# Replacements in a minibinder against Protein C10

The target was Protein C10 from Aspidochirotida.

Target sequence: MSLHMEPKLSLEDTKAALTDILDALLAPANKEKLDDARKVAGNDMMKMMHHVFPLVTKIQQEVIQKHGFGSEGEDAIKFVQTVRQYEIQDAEVAQLALRLKSNFLPPHPTMAPPQTP

Starting binder: SDEEIKKLARYAVLYVALETDPKPYSEKEIKEIGKSFFSKMKGLSKEEIEELTKLFAKFFNLK

The two are predicted to dock like this:
């Protein structure tokens, strides 16, 4: 059961990396900073991108460096694209990805970004 | 600034990639998704939206 030909991580390593990111986001000091940032941002996506997204992505980038990725912003994108490849094939990856996504969401559902066409 | 625009485009890709179905999208579809996302944000000029959309499409196709 080959998942694909190119990803930097195996399925199990991808699950481990997602779990590590989620654990880091829930750590008390990080959660406090994220909660404060979400209060500032409210339901404004521009404010989310200025106050919340930098904190979430910093943690993500630090964790994925332990899993063989570089330190550039593009490396975080490559990691998420790896996740998307496994998400098709594995329900656990899909659930972990959903939890990661919730850390980027504004608190009010009416501010949800547009869905795909 | 150029660096702020790149950061916004990367953040948008990270968020949208987690939201969208994990399937291949054409460049046209990716640009439509990005433009829709940025057009709903406050404080962006038409020129900034066009630049962000171009970068969004570039970054969305990274592997």
């Amino acid at each position: 059961m080959s998942l694909h030909m190119e990803p930097k991580l195996s399925l199990e390593d991808t699950k481990a990396a997602l779990t590590d990111i989620l654990d880091a986001l829930l750590a008390p000091a990080n959660k406090e900073k994220l909660d404060d940032a979400r209060k500032v941002a409210g339901n404004d996506m521009m404010k989310m991108m200025h106050h919340v997204f930098p904190l979430v992505t910093k943690i993500q980038q630090e964790v994925i460096q332990k899993h063989g990725f570089g330190s550039e912003g593009e490396d975080a994108i490559k990691f998420v694209q790896t996740v998307r490849q496994y998400e098709i094939q594995d329900a656990e990856v899909a659930q972990l990805a959903l939890r990661l996504k919730s850390n980027f969401l504004p608190p009010h559902p009416t501010m949800a970004p547009p869905q795909t066409p | 600034s150029d660096e702020e625009i790149k950061k916004l485009a990367r953040y948008a890709v990270l968020y949208v990639a987690l939201e969208t179905d994990p399937k291949p999208y054409s460049e046209k579809e990716i640009k439509e998704i990005g433009k829709s996302f940025f057009s709903k944000m406050k404080g962006l000029s038409k020129e900034e939206i066009e630049e962000l959309t171009k970068l969004f499409a570039k970054f969305f196709n990274l592997k």

All structures and effects on binding were computed predictions, not measurements.

## T20I+P22F

The binder with T20I+P22F was predicted to bind about as avidly as the starting design, which remained the running best. In the loop after helix 1, I20 kept a backbone hydrogen bond to target R84, but the threonine's side-chain bond and binder D21's backbone bond to it disappeared. F22 added contact with target Q85, perhaps offsetting those losses.

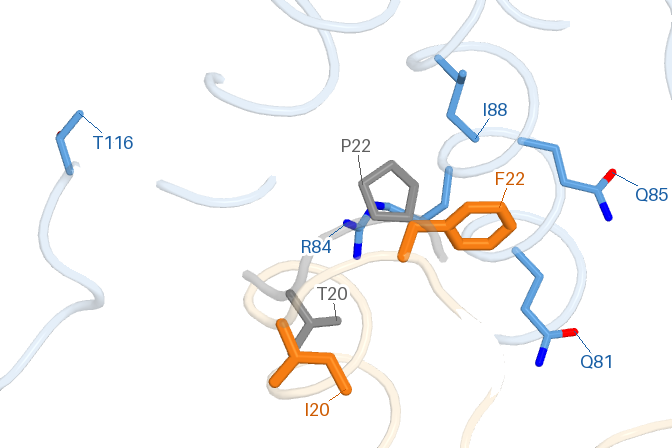
T20I+P22F beside target R84, Q85 and I88, with old side chains gray, new ones orange and target residues blue. Here and below, any dashes link polar atoms that lie close in one sampled model; a bond that most other predictions lack is treated as absent in the text.

## P22L+Y25F

With P22L+Y25F applied, predicted binding went down, and the mutant was dropped. L22 traded target R84 for E87 while keeping I88, and F25 lost the tyrosine's faint touch on R84. Drawing this loop away from the arginine may have been the cost.

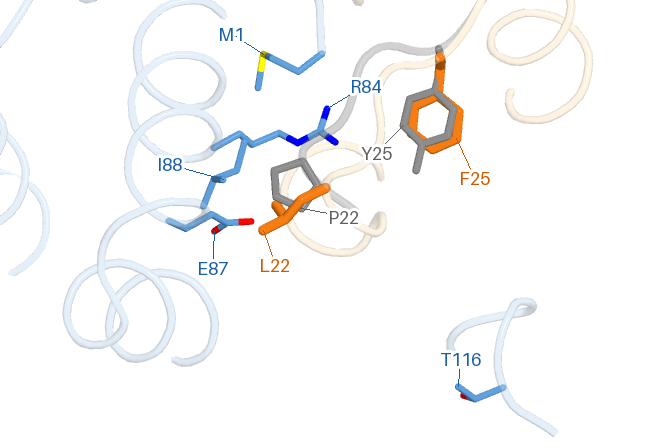
P22L+Y25F with target R84, E87 and I88.

## F37H+K63Q

F37H+K63Q was expected to impair binding and was not kept. On helix 2, F37 had rested against target M45, M49 and P114; the more polar histidine found no stable contact on that greasy surface. Terminal position 63 only grazed the target with either residue, making F37H the likelier cause.

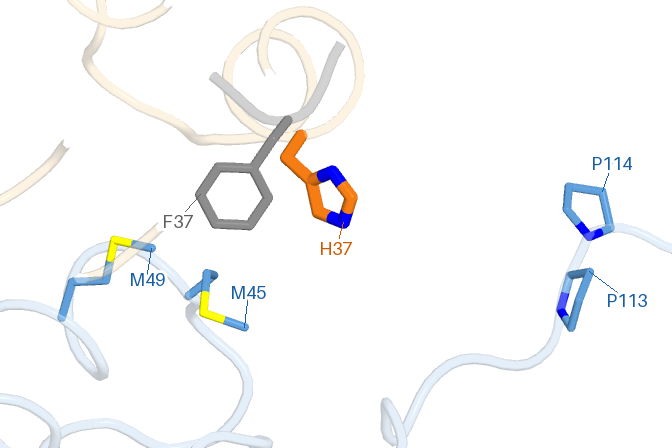
F37H with target M45, M49 and P114.

## A17M+E19Q

The effect of A17M+E19Q on predicted engagement was an improvement, and this mutant became the running best. On helix 1, A17 had reached only target R84. Methionine kept that backbone hydrogen bond and extended across target I77, V80 and Q81, plausibly filling empty space. Q19 stayed against target K101 but lost the salt bridge and the contact with P113. Neither replacement was tested alone.

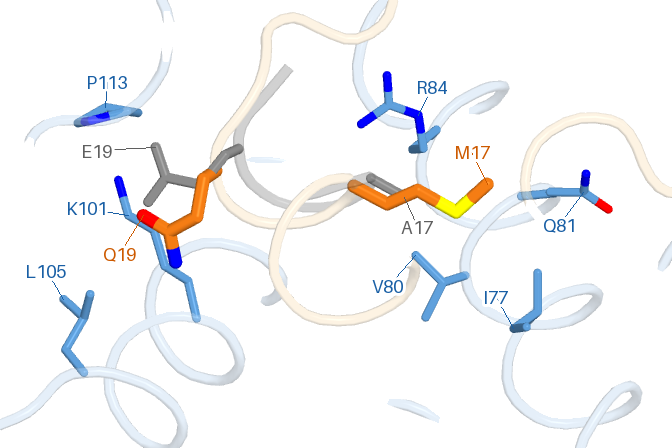
A17M+E19Q with target I77, V80, Q81, R84 and K101.

## L14Q+P22D

The L14Q+P22D mutant performed on par with the running best in the prediction and was not adopted. On helix 1, Q14 held target A76 and I77, giving up V80 for a hydrogen bond to Q60. D22 stayed on target R84, lost E87 and I88, and hydrogen-bonded to Q81. The polar bonds may have compensated for the lost packing.

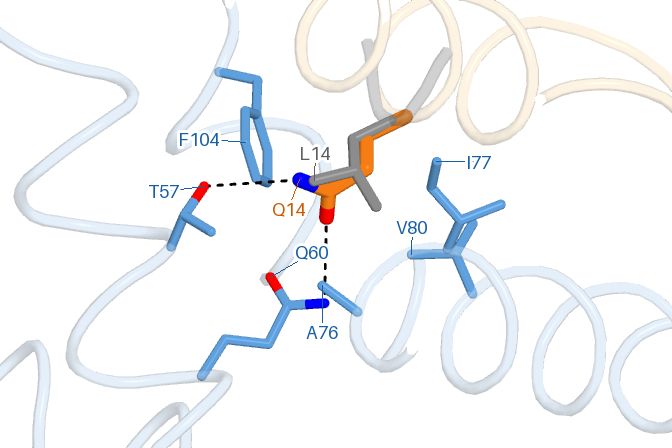
L14Q with target Q60, A76, I77 and V80.

## Q19W+L62A

The Q19W+L62A mutant lost much of its predicted affinity and was discarded. W19 added target L105 to its K101 contact. Near the binder's C-terminus, A62 made a backbone hydrogen bond to target Q81 but lacked the leucine's reach to E74 and I77. Binder R10 also lost target E74, and binder Y11 lost target M49, suggesting a wider loosening.

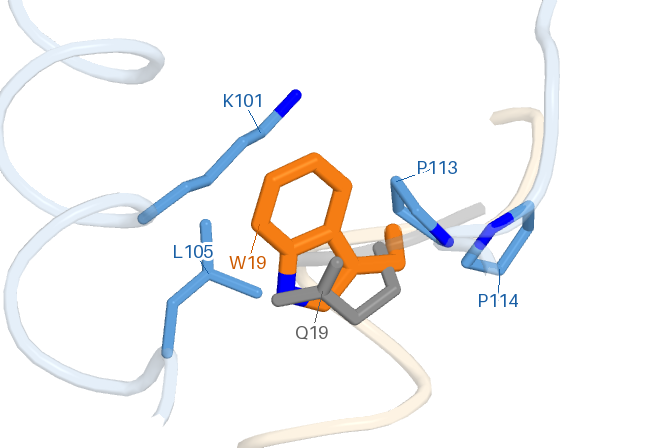
Q19W with target K101 and L105.

## Q19N+L62I

The binder with Q19N+L62I was expected to bind as avidly as the running best, which stayed in place. N19 touched target K101 and P113, and binder V16 picked up target P114. I62 preserved packing on target E74 and I77 and added a backbone bond to Q81, consistent with a need for hydrophobic bulk here.

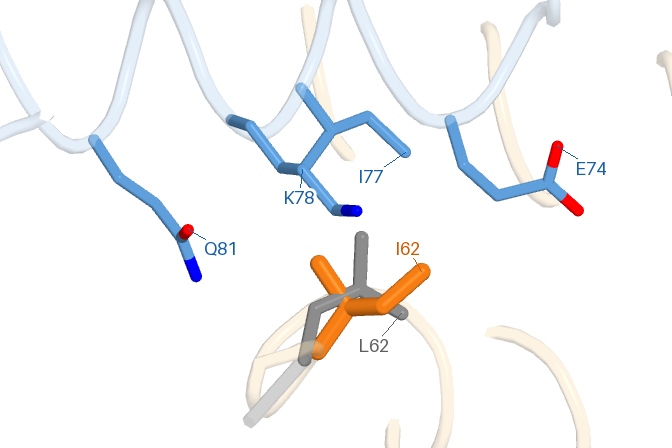
L62I with target E74, I77 and Q81.

## L8E+L18A

When L8E+L18A was applied, predicted binding fell sharply, and the pair was rejected. Both leucines lay on helix 1, L8 against target M49 and L18 among target V80, L100, K101 and F104. The mutant could not be placed reliably, so its contacts were unknown. A charge beside methionine or a cavity in the hydrophobic patch could each have been responsible.

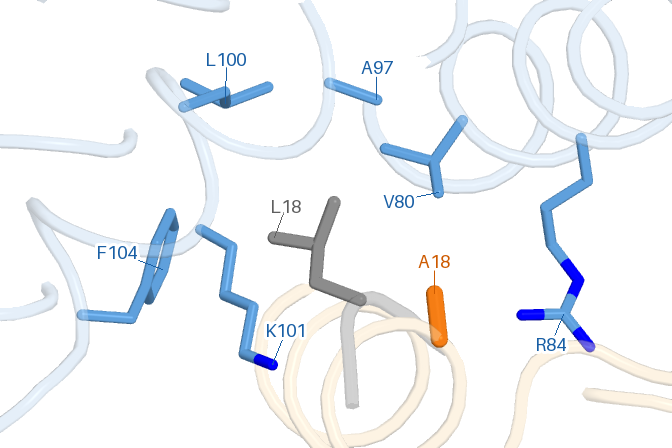
L18A, laid onto the earlier design's pose, with target V80, L100, K101 and F104.

## D21P+F59Y

D21P+F59Y was predicted to improve binding and became the running best. P21 kept the backbone hydrogen bond to target R84, and Y59, on helix 3, lay against target E74 and I77 as phenylalanine had. The unchanged contacts did not explain the gain, although proline might have stiffened the loop.

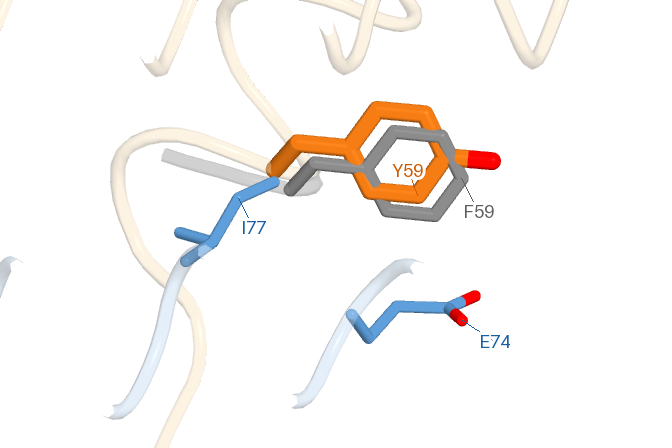
F59Y with target E74 and I77.

## Y11L+I33V

For Y11L+I33V, modelled engagement was reduced, and the running best stood. L11, on helix 1, reached the same target residues as tyrosine: M49, F53, P54 and T57. Binder K7 and L14 gained contacts, but binder Y15 lost target L105. Position 33, on helix 2, had no lasting contact either way. Leucine may have covered the patch less fully than a ring.

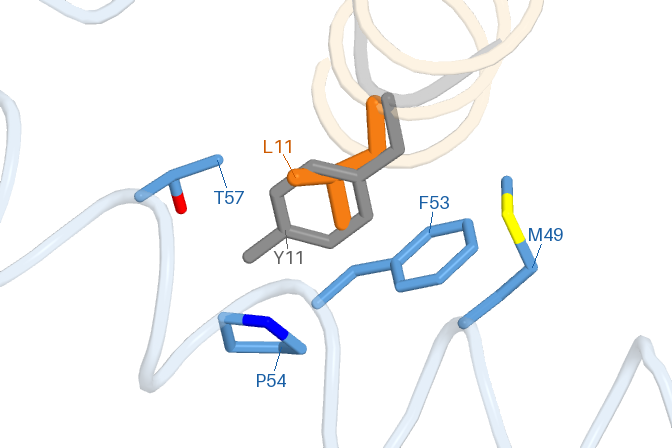
Y11L with target M49, F53, P54 and T57.

## R10G+I33L

The R10G+I33L mutant performed worse than the running best in the prediction and was set aside. R10, on helix 1, had lain along target G73, E74 and I77, whereas glycine merely brushed I77. Binder Y11 lost target M49, binder Y59 lost target E74, and L33 stayed off the interface. Glycine removed packing and may also have weakened the helix.

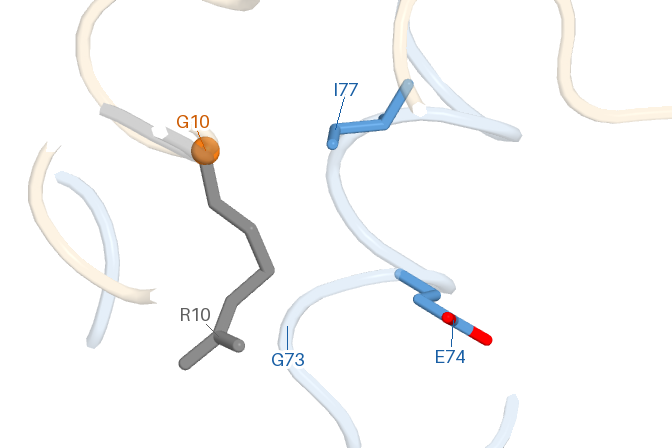
R10G with target G73, E74 and I77.

## A12I+K40M

The A12I+K40M mutant lost predicted affinity and was not retained. On helix 1, I12 pressed against target M49, which alanine had only skimmed. Binder F37 lost M49 and, with binder Y15 and Q19, gained target P113. On helix 2, M40 lost the lysine's light contact with target M111. Isoleucine may have crowded the phenylalanine aside.

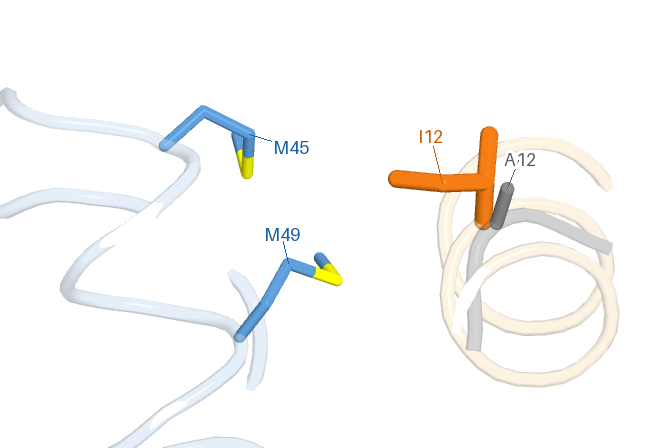
A12I with target M45 and M49.

## Y11V+F60Y

The binder with Y11V+F60Y was predicted to bind far less avidly than the running best and was dropped. V11 kept only target F53 from the tyrosine's patch, and binder Y15 again lost target L105. On helix 3, Y60 gained a backbone hydrogen bond to target Q81. Valine was probably too short for its site.

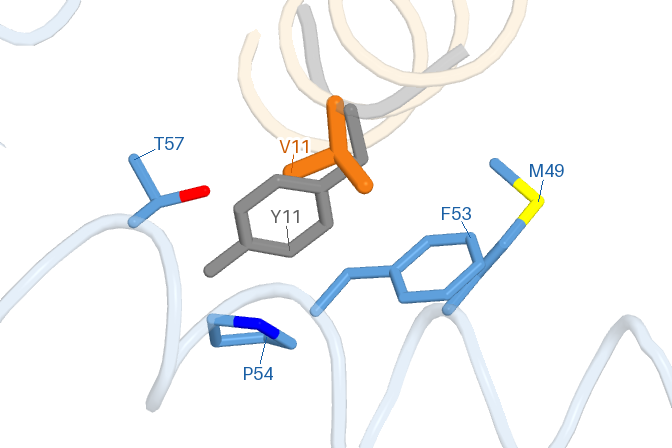
Y11V with target M49, F53, P54 and T57.

## N61A+L62Q

With N61A+L62Q applied, computed binding went down, leaving the running best unchanged. A61, on helix 3, lost a marginal contact with target Q81. Q62 hydrogen-bonded to the backbone of target E74 but gave up the leucine's packing on E74 and I77 and its bond to Q81, apparently a poor exchange.

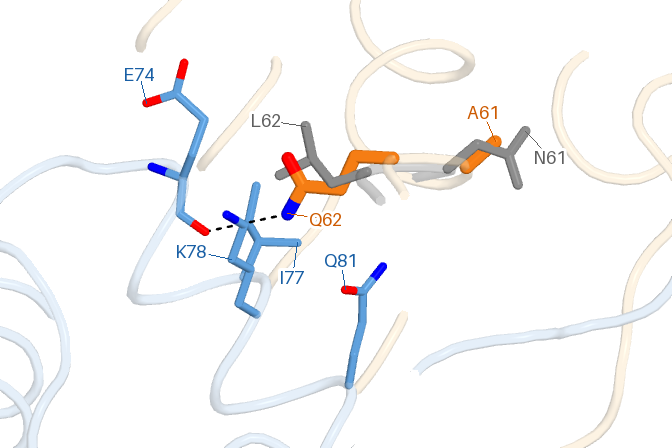
N61A+L62Q with target E74, I77 and Q81.

## T20I+K23R

T20I+K23R was expected to improve binding and became the running best. I20 kept the backbone bond to target R84 and added packing on P114, while R23, in the same loop, grazed target R84, T116 and P117. Binder E32 and I33 gained target P117, and binder L62 gained target K78. Holding the target's proline-rich tail may have helped. Unlike in the earlier T20I mutant, T20 had no side-chain bond left to lose.

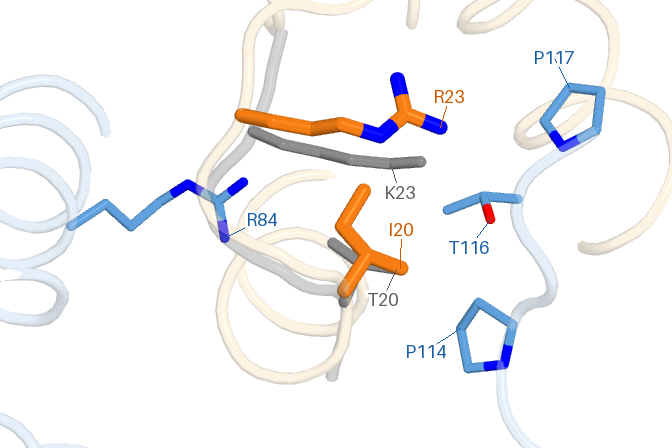
T20I+K23R with target R84, P114, T116 and P117.

## Y11K+I33T

Under Y11K+I33T, predicted engagement was greatly reduced, and the mutant was discarded. K11 retained only target M49, its charge probably ill-suited to the largely nonpolar patch. T33 lost the isoleucine's hold on target T116 and P117. Despite gains elsewhere, binder L8 left target M46 and M49, and binder Y15 left target F104.

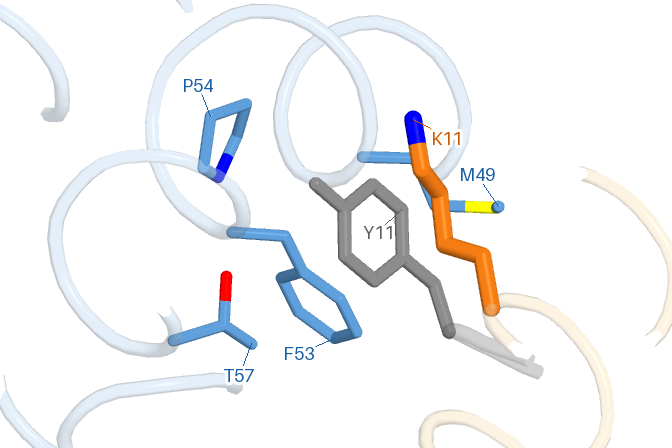
Y11K with target M49, F53, P54 and T57.

## V16P+M41F

The V16P+M41F mutant performed far worse than the running best in the prediction and was rejected. V16, on helix 1, had touched target P114, and loop residue M41 had nestled against target M45 and M46. No dependable binding pose emerged. Proline may have distorted the helix, or the rigid ring may have fitted poorly among the methionines.

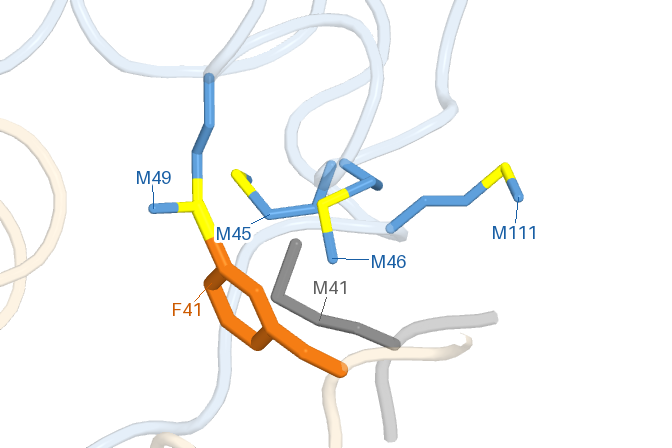
M41F with target M45, M46 and M49.

## M17W+P22W

The M17W+P22W mutant lost a great deal of predicted affinity and was not kept. W17 retained target V80, Q81 and R84 but lost I77, while W22 added target Q85. Binder L18 lost target L100, and binder P21 lost its backbone bond to target R84. The bulky rings may have pushed the helix end and loop out of position.

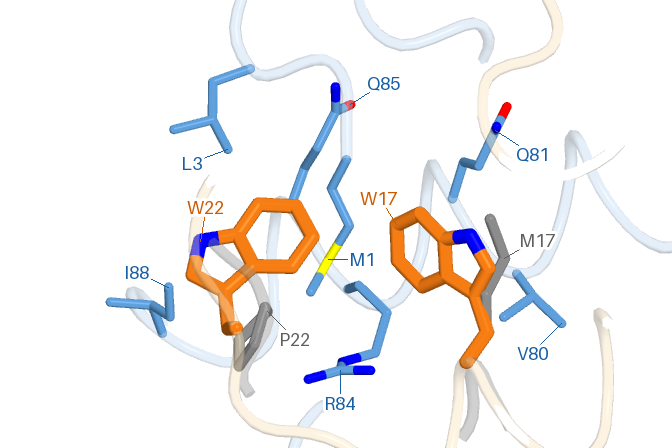
M17W+P22W with target V80, Q81, R84, Q85 and I88.

## The resulting design

The best design overall carried A17M+E19Q+T20I+D21P+K23R+F59Y. It was predicted to bind far better than the starting design, with a confidently modelled interface.

Final sequence: SDEEIKKLARYAVLYVMLQIPPRPYSEKEIKEIGKSFFSKMKGLSKEEIEELTKLFAKYFNLK

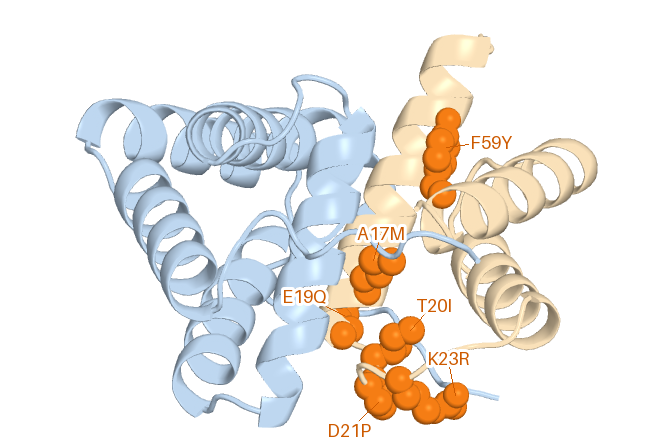
The final complex, with the target pale blue, the binder pale orange and side chains that differ from the start as orange spheres.

## What the predictions favored

Because replacements came in pairs, preferences at single positions remained inferences. Helix 1 carried most of the interface. The predictions favored tyrosine at binder position 11 over target M49, F53, P54 and T57, and flexible methionine at 17 along target I77, V80 and Q81. They also favored keeping binder L8 beside the target's methionines, R10 along target E74, and Y15 and L18 against the hydrophobic patch around target F104. Binder position 14 appeared to tolerate glutamine, and position 19 did not seem to need a salt bridge.

Beyond that helix, the favored design bonded to target R84 through the backbone of binder residues 17, 20 and 21, and met the target's tail with I20 and I33. Binder F37 and M41 covered the methionine cluster, while Y59 and a leucine or isoleucine at 62 covered target E74 and I77.

The predictions argued against shrinking these anchors or making them polar, putting glycine or proline within helix 1, and adding bulk at binder position 12 or tryptophan at 17. New contacts often failed to pay when established packing was lost.